# Substitutions at the interface between an antibody Fv and a DUF3052 protein

The starting design was an antibody Fv modelled against a DUF3052 domain-containing protein from unclassified Acidobacteriota, which it met mainly through its heavy-chain loops. All structures and binding outcomes described here were predicted from computed interfaces, and none was measured.

Target sequence: MKTPVARKLGMNPGMRALIIAPPPGYLKLLAPMPDGLTVSSRADGTYPFVQIFATRLGEISTFAKKLPKHAAPNALVWISYPKKTSKVEGELSRDVIREAMKGTGWRAVSIVAIDEVWSALRFRPTAPVGSRLRRSPR

Starting design: VH: QVQLVQSGAEVKKPGASVKVSCKAFGYTFTSYYIHWVRQAPGQGLEWVGWISIWLDFTNYAQKFQGRVTMTRDTSISTAYMELSRLRSDDTAVYYCAREDNYSRSLDIWGQGTMVTVSS VL: DIQMTQSPSSVSASVGDRVTIACRASESVGKPYNWYQQRPGKAPQLLIYAASSLQSGVPSRFSGSGSGTDFTLTINSLQPEDFATYYCQQSKSDPVTFGGGTKLEIK

Predicted starting complex, target first:
């Protein structure tokens, strides 16, 4: 029995999800979605769930800069990238994305396979609400 | 019927600016990059740059850096390329093209906009 | 920057001929390697993406092959509508670069 992709991604009933640049058929792949979950491709507020599909390194840093405007407190953040076996081999891997996200206020916490082409790397804020941020090492 | 429809031909003097529009139909505009590619008469294809529509994030070829600005208006599904301080060797057909996010190929092209720069 | 060297710059051929166009990248390009057809007075159209995959609606007489730095486009059984200029393109890294083009003339 396979876990549904929406469940792997932590999608919950009633969430507003921001999904940026999904490949064709992705929304069908997510079916069945949790009851009352809505998907937006236009950022018009904050979202408890944010996902981008990326193939370029510069997308990662730009996405990180935009996250504070669109990620709700404790939002689930996913960066999806092509697996090594995909036709779009190139700039991105788990380690490359993790490195690019250092110092942005988001830390990698897990990875899932979406399908045979795409993996997704999960990020969470580095500091809980109300906690002092850990200073840079010194 | 996915398509890109560009604004009409422009005739400009050296030193002026031109702004070309590219309106998208039949697909989710914010989900794709738009590239701009130009072709001088009798010449090959030359990449000008791209814009990520959702991210509002650009990358320009070195020779255009400082003279080109790519923007978009998501409310009307339209991308723009503005080229300033025009000179005669900017005379070209300017194309917009959509990048397929999976293959990074330019799978849909606009019809082109002729920009003529002459004294 | 990845330079794309395309050859020949022009070729004349007859209907029914087999034509091969070569493109060489100055450094290894993986799968983001594409071919475009441009008919006179028209915008380019995607023929081949990911080195060897046919775009929807493109006739099977077109094929792409290659890896690393050396890539080819082959047209089997040339047709009158294939009179056009062909461009290779890498999209592995910015700046995106095109080959110089190959003008295919029908005898």
């Amino acid at each position: 029995m396979k876990t549904p992709v929406a469940r792997k991604l932590g999608m919950n009933p009633g969430m507003r999800a921001l999904i940026i640049a999904p490949p064709p058929g992705y929304l069908k792949l997510l079916a069945p979605m949790p009851d009352g979950l809505t998907v937006s491709s236009r950022a018009d507020g904050t979202y408890p769930f944010v996902q981008i599909f990326a193939t370029r390194l510069g997308e990662i840093s730009t996405f990180a800069k935009k996250l504070p405007k669109h990620a709700a407190p404790n939002a689930l953040v996913w960066i999806s990238y092509p697996k090594k076996t995909s036709k779009v081999e190139g700039e991105l891997s788990r380690d490359v994305i993790r490195e690019a996200m250092k110092g942005t206020g988001w830390r990698a916490v897990s990875i899932v396979a979406i399908d045979e082409v795409w993996s997704a790397l999960r990020f969470r804020p580095t500091a809980p609400v109300g906690s002092r941020l850990r200073r840079s090492p010194r | 019927q996915v398509q890109l429809v560009q604004s009409g031909a422009e005739v400009k003097k050296p030193g002026a600016s031109v702004k070309v529009s590219c309106k998208a139909f039949g697909y989710t505009f914010t989900s794709y990059y738009i590239h701009w590619v130009r072709q001088a008469p009798g010449q090959g294809l030359e990449w000008v740059g791209w814009i990520s529509i959702w991210l509002d994030f650009t990358n320009y070829a070195q020779k255009f850096q400082g003279r080109v600005t790519m923007t978009r208006d998501t409310s009307i599904s339209t991308a723009y390329m503005e080229l300033s301080r025009l000179r005669s060797d900017d005379t070209a057909v300017y194309y917009c093209a959509r990048e397929d996010n999976y293959s990074r190929s330019l799978d849909i092209w606009g019809q082109g906009t002729m920009v003529t720069v002459s004294s | 920057d990845i330079q794309m060297t395309q050859s020949p710059s022009s070729v004349s051929a007859s209907v029914g001929d087999r034509v091969t166009i070569a493109c060489r990248a100055s450094e290894s390009v993986g799968k983001p390697y594409n071919w475009y057809q441009q008919r006179p007075g028209k915008a380019p159209q995607l023929l081949i993406y990911a080195a060897s995959s046919l775009q929807s609606g493109v006739p099977s007489r077109f094929s792409g092959s290659g890896s690393g730095t050396d890539f080819t486009l082959t047209i089997n059984s040339l047709q009158p509508e294939d009179f056009a200029t062909y461009y290779c393109q890498q999209s592995k890294s910015d700046p995106v670069t095109f080959g110089g083009g190959t003008k295919l003339e029908i005898k």

Residues are numbered sequentially along each chain, without an antibody numbering scheme. The interface centred on target Arg56, in a loop, and Glu59, in a helix. Heavy Tyr33 lay against both and hydrogen-bonded to the glutamate. Heavy Glu99 formed a salt bridge with the arginine, which was flanked by heavy Trp50 and the like-charged heavy Arg104. In CDR-H2, heavy Trp54 covered target Leu18, Ile20 and Ala43, while heavy Leu55 and Phe57 rested on the helix. Heavy Tyr102 met target Val88 and Val117, and the light chain reached target Lys87.

Each design was made from, and compared with, the best one so far, termed the baseline.

## Heavy N101R

The CDR-H3 substitution N101R improved predicted binding. The asparagine had hydrogen-bonded to the backbone of target Ala21, whereas the arginine bonded to the backbone of target Phe53 and formed a salt bridge with target Glu59. Its length and positive charge probably suited this acidic site, although the contacts of heavy Trp54 also shifted. This design became the baseline.

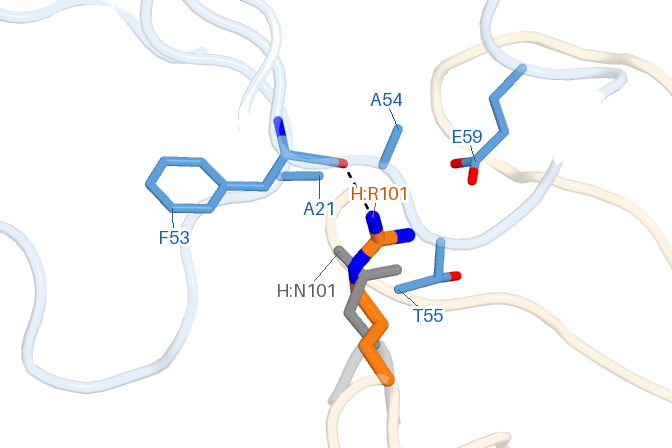
Heavy N101R, with the old side chain in gray, the new one in orange, and target Ala21, Phe53, Thr55 and Glu59 in blue. These views use one predicted model apiece and draw its polar contacts as dashes; the text counts only contacts that most of the models share.

## Light P32Y

Predicted binding was essentially unchanged by P32Y in CDR-L1. The tyrosine kept the proline's contact with target Glu89 and added hydrogen bonds to the backbone of target Glu89 and Gly90. Elsewhere, heavy Tyr102 gained contact with target Trp118, but heavy Tyr33 lost its hydrogen bond to target Glu59. The substitution was not retained.

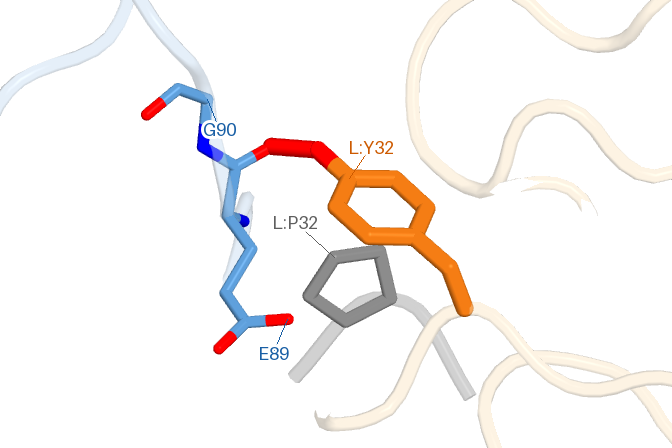
Light P32Y beside target Glu89 and Gly90.

## Heavy Y102N/light K31N

Together, heavy Y102N and light K31N left predicted binding about the same. Heavy Asn102 exchanged the tyrosine's nonpolar contacts with target Val88 and Val117 for a hydrogen bond to target Trp118. Light Asn31 stayed against target Lys87 and gained a bond to its backbone. The polar gains may have offset the lost packing, but the effects could not be separated, and the baseline stood.

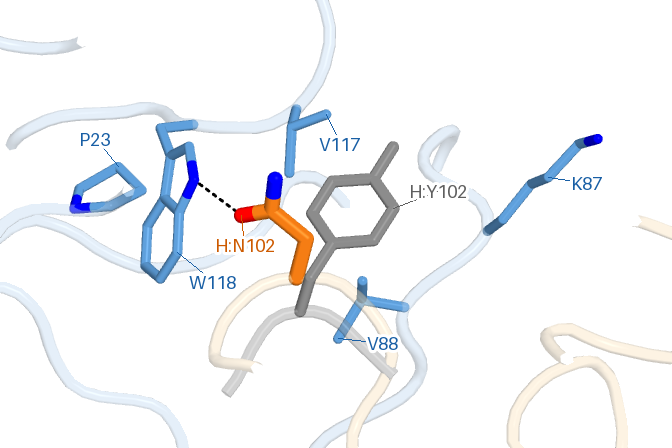
Heavy Y102N with target Lys87, Val88, Val117 and Trp118.

## Heavy Y102L

With Y102L, predicted binding improved greatly. Where the tyrosine had met target Val88 and Val117, the leucine settled among target Pro82, Val117 and Trp118, suggesting that a compact aliphatic group fitted this hydrophobic patch better than a phenol ring. New hydrogen bonds also joined heavy Ser31, Arg101 and Arg104 to the target backbone at Pro22, Ala21 and Thr55, respectively. Y102L was carried forward with N101R.

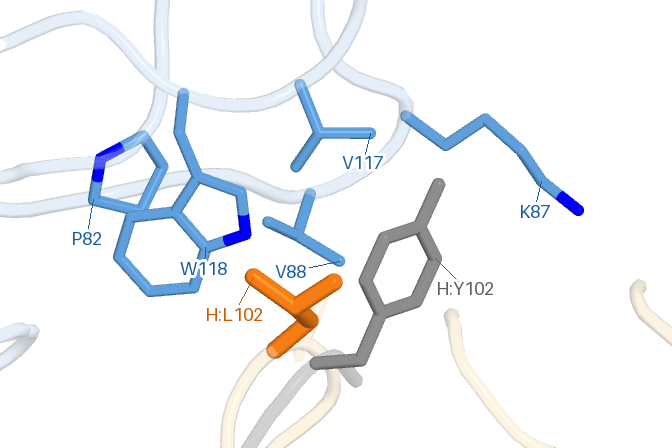
Heavy Y102L among target Pro82, Val88, Val117 and Trp118.

## Heavy Y33R/light Y49L

Pairing heavy Y33R with light Y49L sharply reduced predicted binding. In CDR-H1, the arginine replaced the tyrosine's hydrogen bond to target Glu59 with a salt bridge, but brought positive charge close to target Arg56. In the light framework, the leucine lost the tyrosine's marginal contact with target Lys87. Repulsion was a plausible cause, despite a new salt bridge from light Asp94 to target Arg56, but neither substitution was tested alone. Both were discarded.

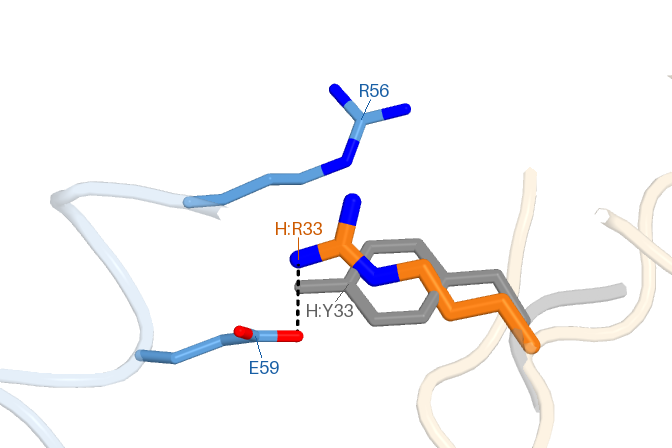
Heavy Y33R next to target Arg56 and Glu59.

## Light P32Y in the heavy Y102L background

On the updated baseline, light P32Y again made no appreciable difference to predicted binding. The proline now had no stable contact with the target, while the tyrosine touched target Glu89 and hydrogen-bonded to its backbone. Such a bond may only repay the cost of displacing water from the loop. Proline was kept.

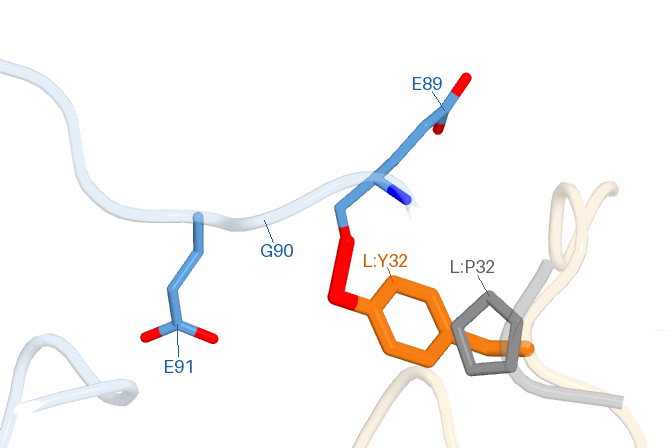
Light P32Y alongside target Glu89, Gly90 and Glu91.

## Heavy S31F

The CDR-H1 substitution S31F left predicted binding unchanged. The serine had touched target Ala21 and hydrogen-bonded to the backbone of target Pro22. Phenylalanine instead laid its ring against that proline, apparently trading a polar interaction for a nonpolar one of similar worth. It was not adopted.

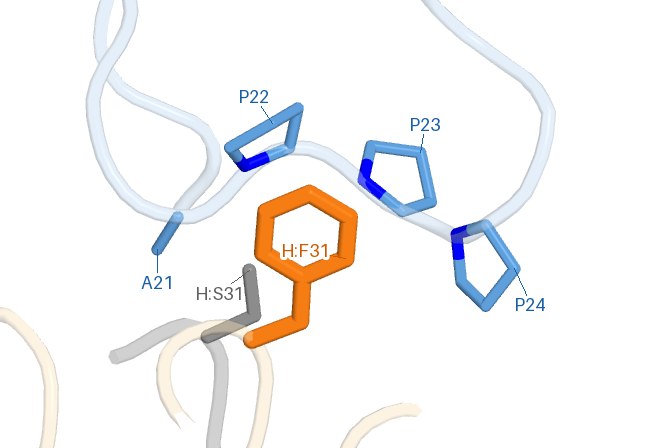
Heavy S31F at the target loop from Ala21 to Pro24.

## Heavy S31Y/F57T

A large improvement in predicted binding followed S31Y/F57T. Heavy Tyr31 gave up the serine's backbone bond but extended across target Pro22, Pro23 and Pro24 to Trp118, and aromatic rings generally pair well with prolines. In CDR-H2, heavy Thr57 lost the phenylalanine's contacts with target Gly58 and Glu59 and only grazed target Thr62. Nearby, heavy Trp54 gained target Ala21, and heavy Leu55 exchanged target Thr62 for Ile20.

The benefit could have come from covering the prolines, from letting CDR-H2 resettle around a smaller residue, or from both. The pair entered the baseline together.

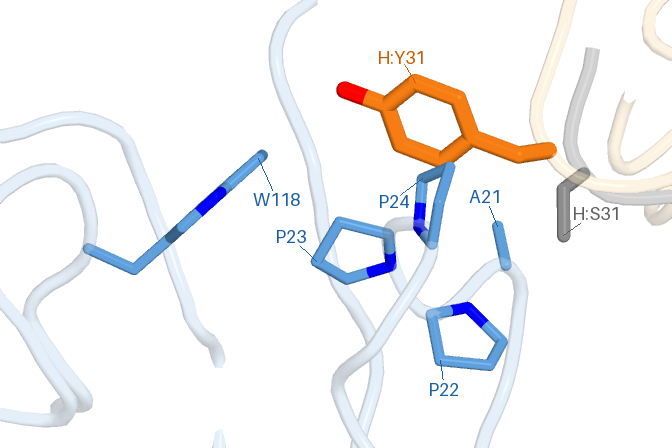
Heavy S31Y with target Pro22, Pro23, Pro24 and Trp118.

## Heavy W54K

Predicted binding was greatly reduced by W54K. The tryptophan had spanned target Leu18, Ile20, Ala21 and Arg42. Of these, lysine kept only Ile20, while adding a hydrogen bond to the backbone of target Ser41. A slender, charged side chain was probably a poor replacement for a broad indole over the nonpolar strand, and the tryptophan stayed.

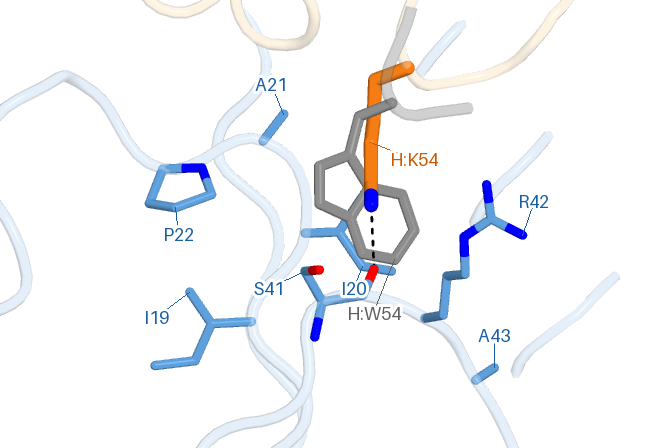
Heavy W54K near target Ile20, Ala21, Ser41 and Arg42.

## Heavy L55H/R104H

The double substitution L55H/R104H strongly reduced predicted binding. Heavy His55 touched target Ile52 in place of the leucine's partners, target Ile20 and Glu59. In CDR-H3, heavy His104 relieved the like-charge pairing with target Arg56 and bonded to the backbone of target Thr55, but forfeited the arginine's salt bridge to target Glu91. Either the altered hydrophobic packing or the missing bridge could have been responsible. Neither histidine was kept.

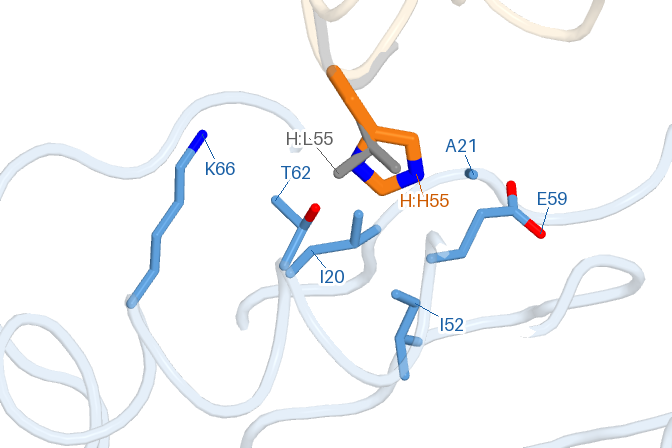
Heavy L55H with target Ile20, Ile52, Glu59 and Thr62.

## Heavy L102T

L102T caused a large reduction in predicted binding. Threonine touched target Val88 and Trp118 but lost the leucine's contacts with target Pro82 and Val117, and was probably too short and polar to fill the patch. Heavy Tyr31 also slipped away from target Pro23, Pro24 and Trp118, so the cost may have extended beyond CDR-H3. The baseline retained leucine.

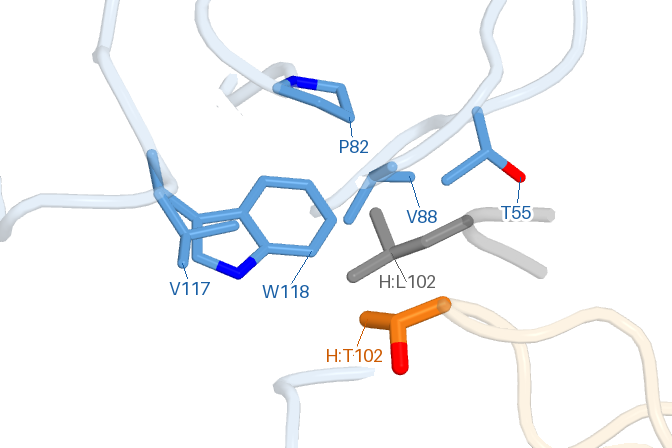
Heavy L102T among target Pro82, Val88, Val117 and Trp118.

## Heavy Y33E

The design carrying Y33E showed much reduced predicted binding and was set aside. Glutamate formed a salt bridge with target Arg56 but sat close to the like charge of target Glu59, and the tyrosine's packing and hydrogen bond were gone. Heavy Tyr31 again lost much of its contact with the prolines. The charge conflict mirrored that of heavy Y33R, suggesting that a neutral residue suits a position facing both charges.

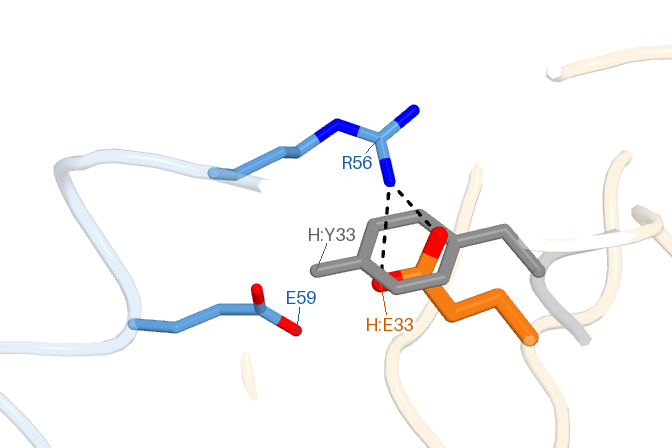
Heavy Y33E facing target Arg56 and Glu59.

## Heavy R101T

Predicted binding was reduced with R101T. In this baseline, the arginine had hydrogen-bonded to target Thr55 and the backbone of target Ala21 and Phe53, besides pairing with target Glu59. Threonine merely brushed target Ala21, Thr55 and Trp118, and heavy Tyr31 shifted as well. Like the original asparagine, threonine presumably lacked the reach and charge for this network. Arginine was retained.

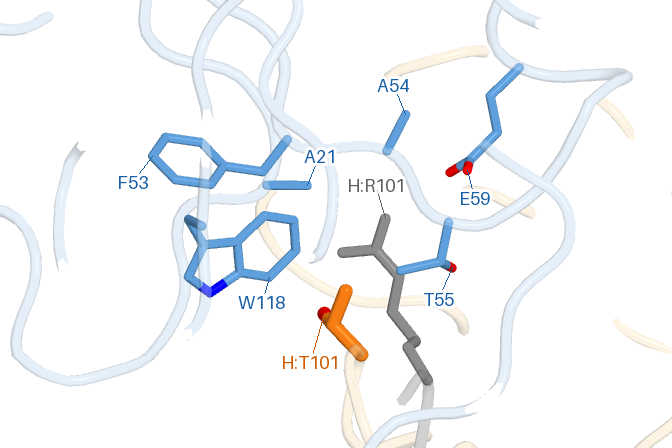
Heavy R101T with target Ala21, Phe53, Thr55 and Glu59.

## Light S53T

In CDR-L2, S53T left predicted binding effectively unchanged. Although light Ser53 had hydrogen-bonded to target Lys87 in the starting design, neither serine nor threonine made a lasting contact here. This conservative substitution appeared to lie outside the working interface and was not carried forward.

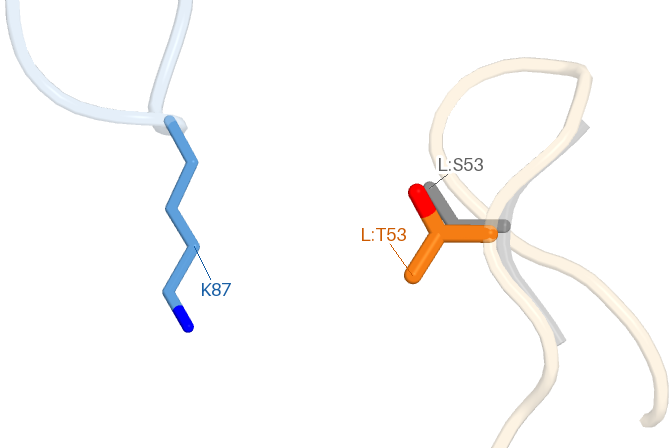
Light S53T and target Lys87.

## Heavy T28I

No clear change in predicted binding accompanied T28I in CDR-H1. Isoleucine rested against target Pro24, which the threonine had only skimmed. The added contact may have been too peripheral to matter, and the baseline remained as it was.

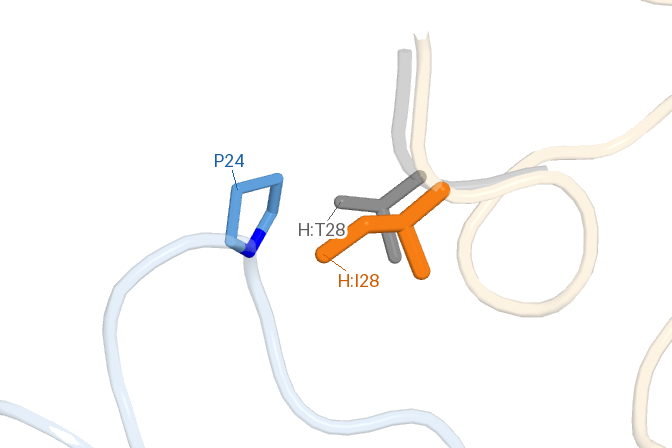
Heavy T28I beside target Pro24.

## Heavy Y31D

The substitution Y31D reduced predicted binding and was rejected. Aspartate touched only target Ala21, abandoning the tyrosine's contacts with the target prolines and Trp118, while heavy Trp54 and Leu55 lost some of their packing. A short, charged group seemed ill suited to this nonpolar surface. The result supported a role for heavy Tyr31, without establishing its share of the earlier gain from S31Y/F57T.

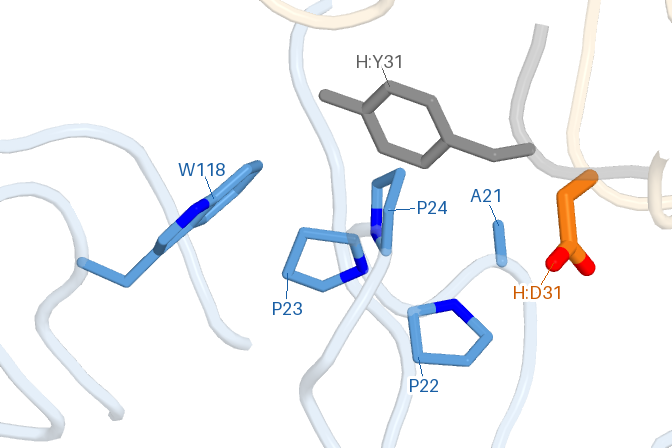
Heavy Y31D with target Ala21 to Pro24 and Trp118.

## Heavy T28V/L102I

Predicted binding held steady with T28V/L102I. Heavy Val28 made fuller contact with target Pro24 than threonine had. Heavy Ile102 kept the leucine's contacts with target Pro82 and Trp118 and exchanged target Val117 for Val88. The patch therefore seemed to tolerate either isomer, although isoleucine was not tested alone. Neither substitution was adopted.

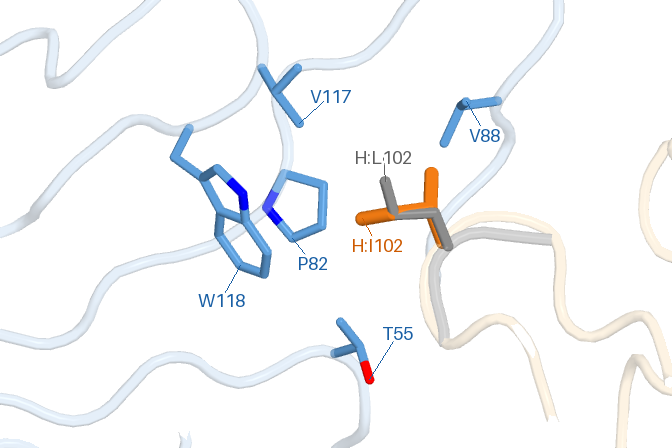
Heavy L102I among target Pro82, Val88, Val117 and Trp118.

## Heavy S31Y/F57T/N101R/Y102L and the preferences of the target

The best design overall carried heavy S31Y/F57T/N101R/Y102L with an unaltered light chain. Its predicted binding was greatly improved over the starting design, and its interface was modelled with confidence.

Final design: VH: QVQLVQSGAEVKKPGASVKVSCKAFGYTFTYYYIHWVRQAPGQGLEWVGWISIWLDTTNYAQKFQGRVTMTRDTSISTAYMELSRLRSDDTAVYYCAREDRLSRSLDIWGQGTMVTVSS VL: DIQMTQSPSSVSASVGDRVTIACRASESVGKPYNWYQQRPGKAPQLLIYAASSLQSGVPSRFSGSGSGTDFTLTINSLQPEDFATYYCQQSKSDPVTFGGGTKLEIK

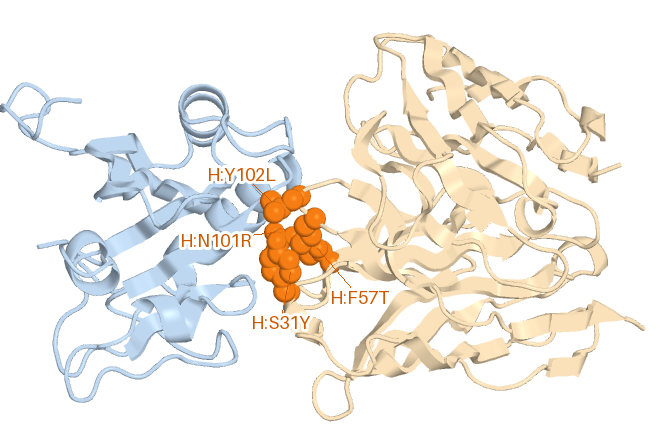
The whole final complex, with the target in pale blue, the binder in pale orange and the side chains that differ from the start as orange spheres.

The predictions favored an interface carried by the heavy chain, with nonpolar side chains matched to each hydrophobic surface. Heavy position 102 did best with leucine, or apparently isoleucine, against target Pro82 and Trp118. Heavy Trp54 supplied a broad ring over target Leu18 and Ile20. Heavy Tyr31, accompanied by heavy Thr57, covered target Pro22 to Pro24, whereas phenylalanine alone at heavy position 31 brought no gain.

Around target Arg56 and Glu59, the predictions favored a long, positive arginine at heavy position 101 and a neutral, hydrogen-bonding tyrosine at heavy position 33. Heavy Leu55 and Arg104 were supported only as a pair, and heavy Trp50 and Glu99 contacted target Arg56 but were never varied. Extra contacts at heavy position 28 or light position 32 offered little. The changes to avoid, on these predictions, were a charge of either sign at heavy position 33, a short side chain at heavy position 101, and charged or small polar replacements for the hydrophobic contacts at heavy positions 31, 54 and 102.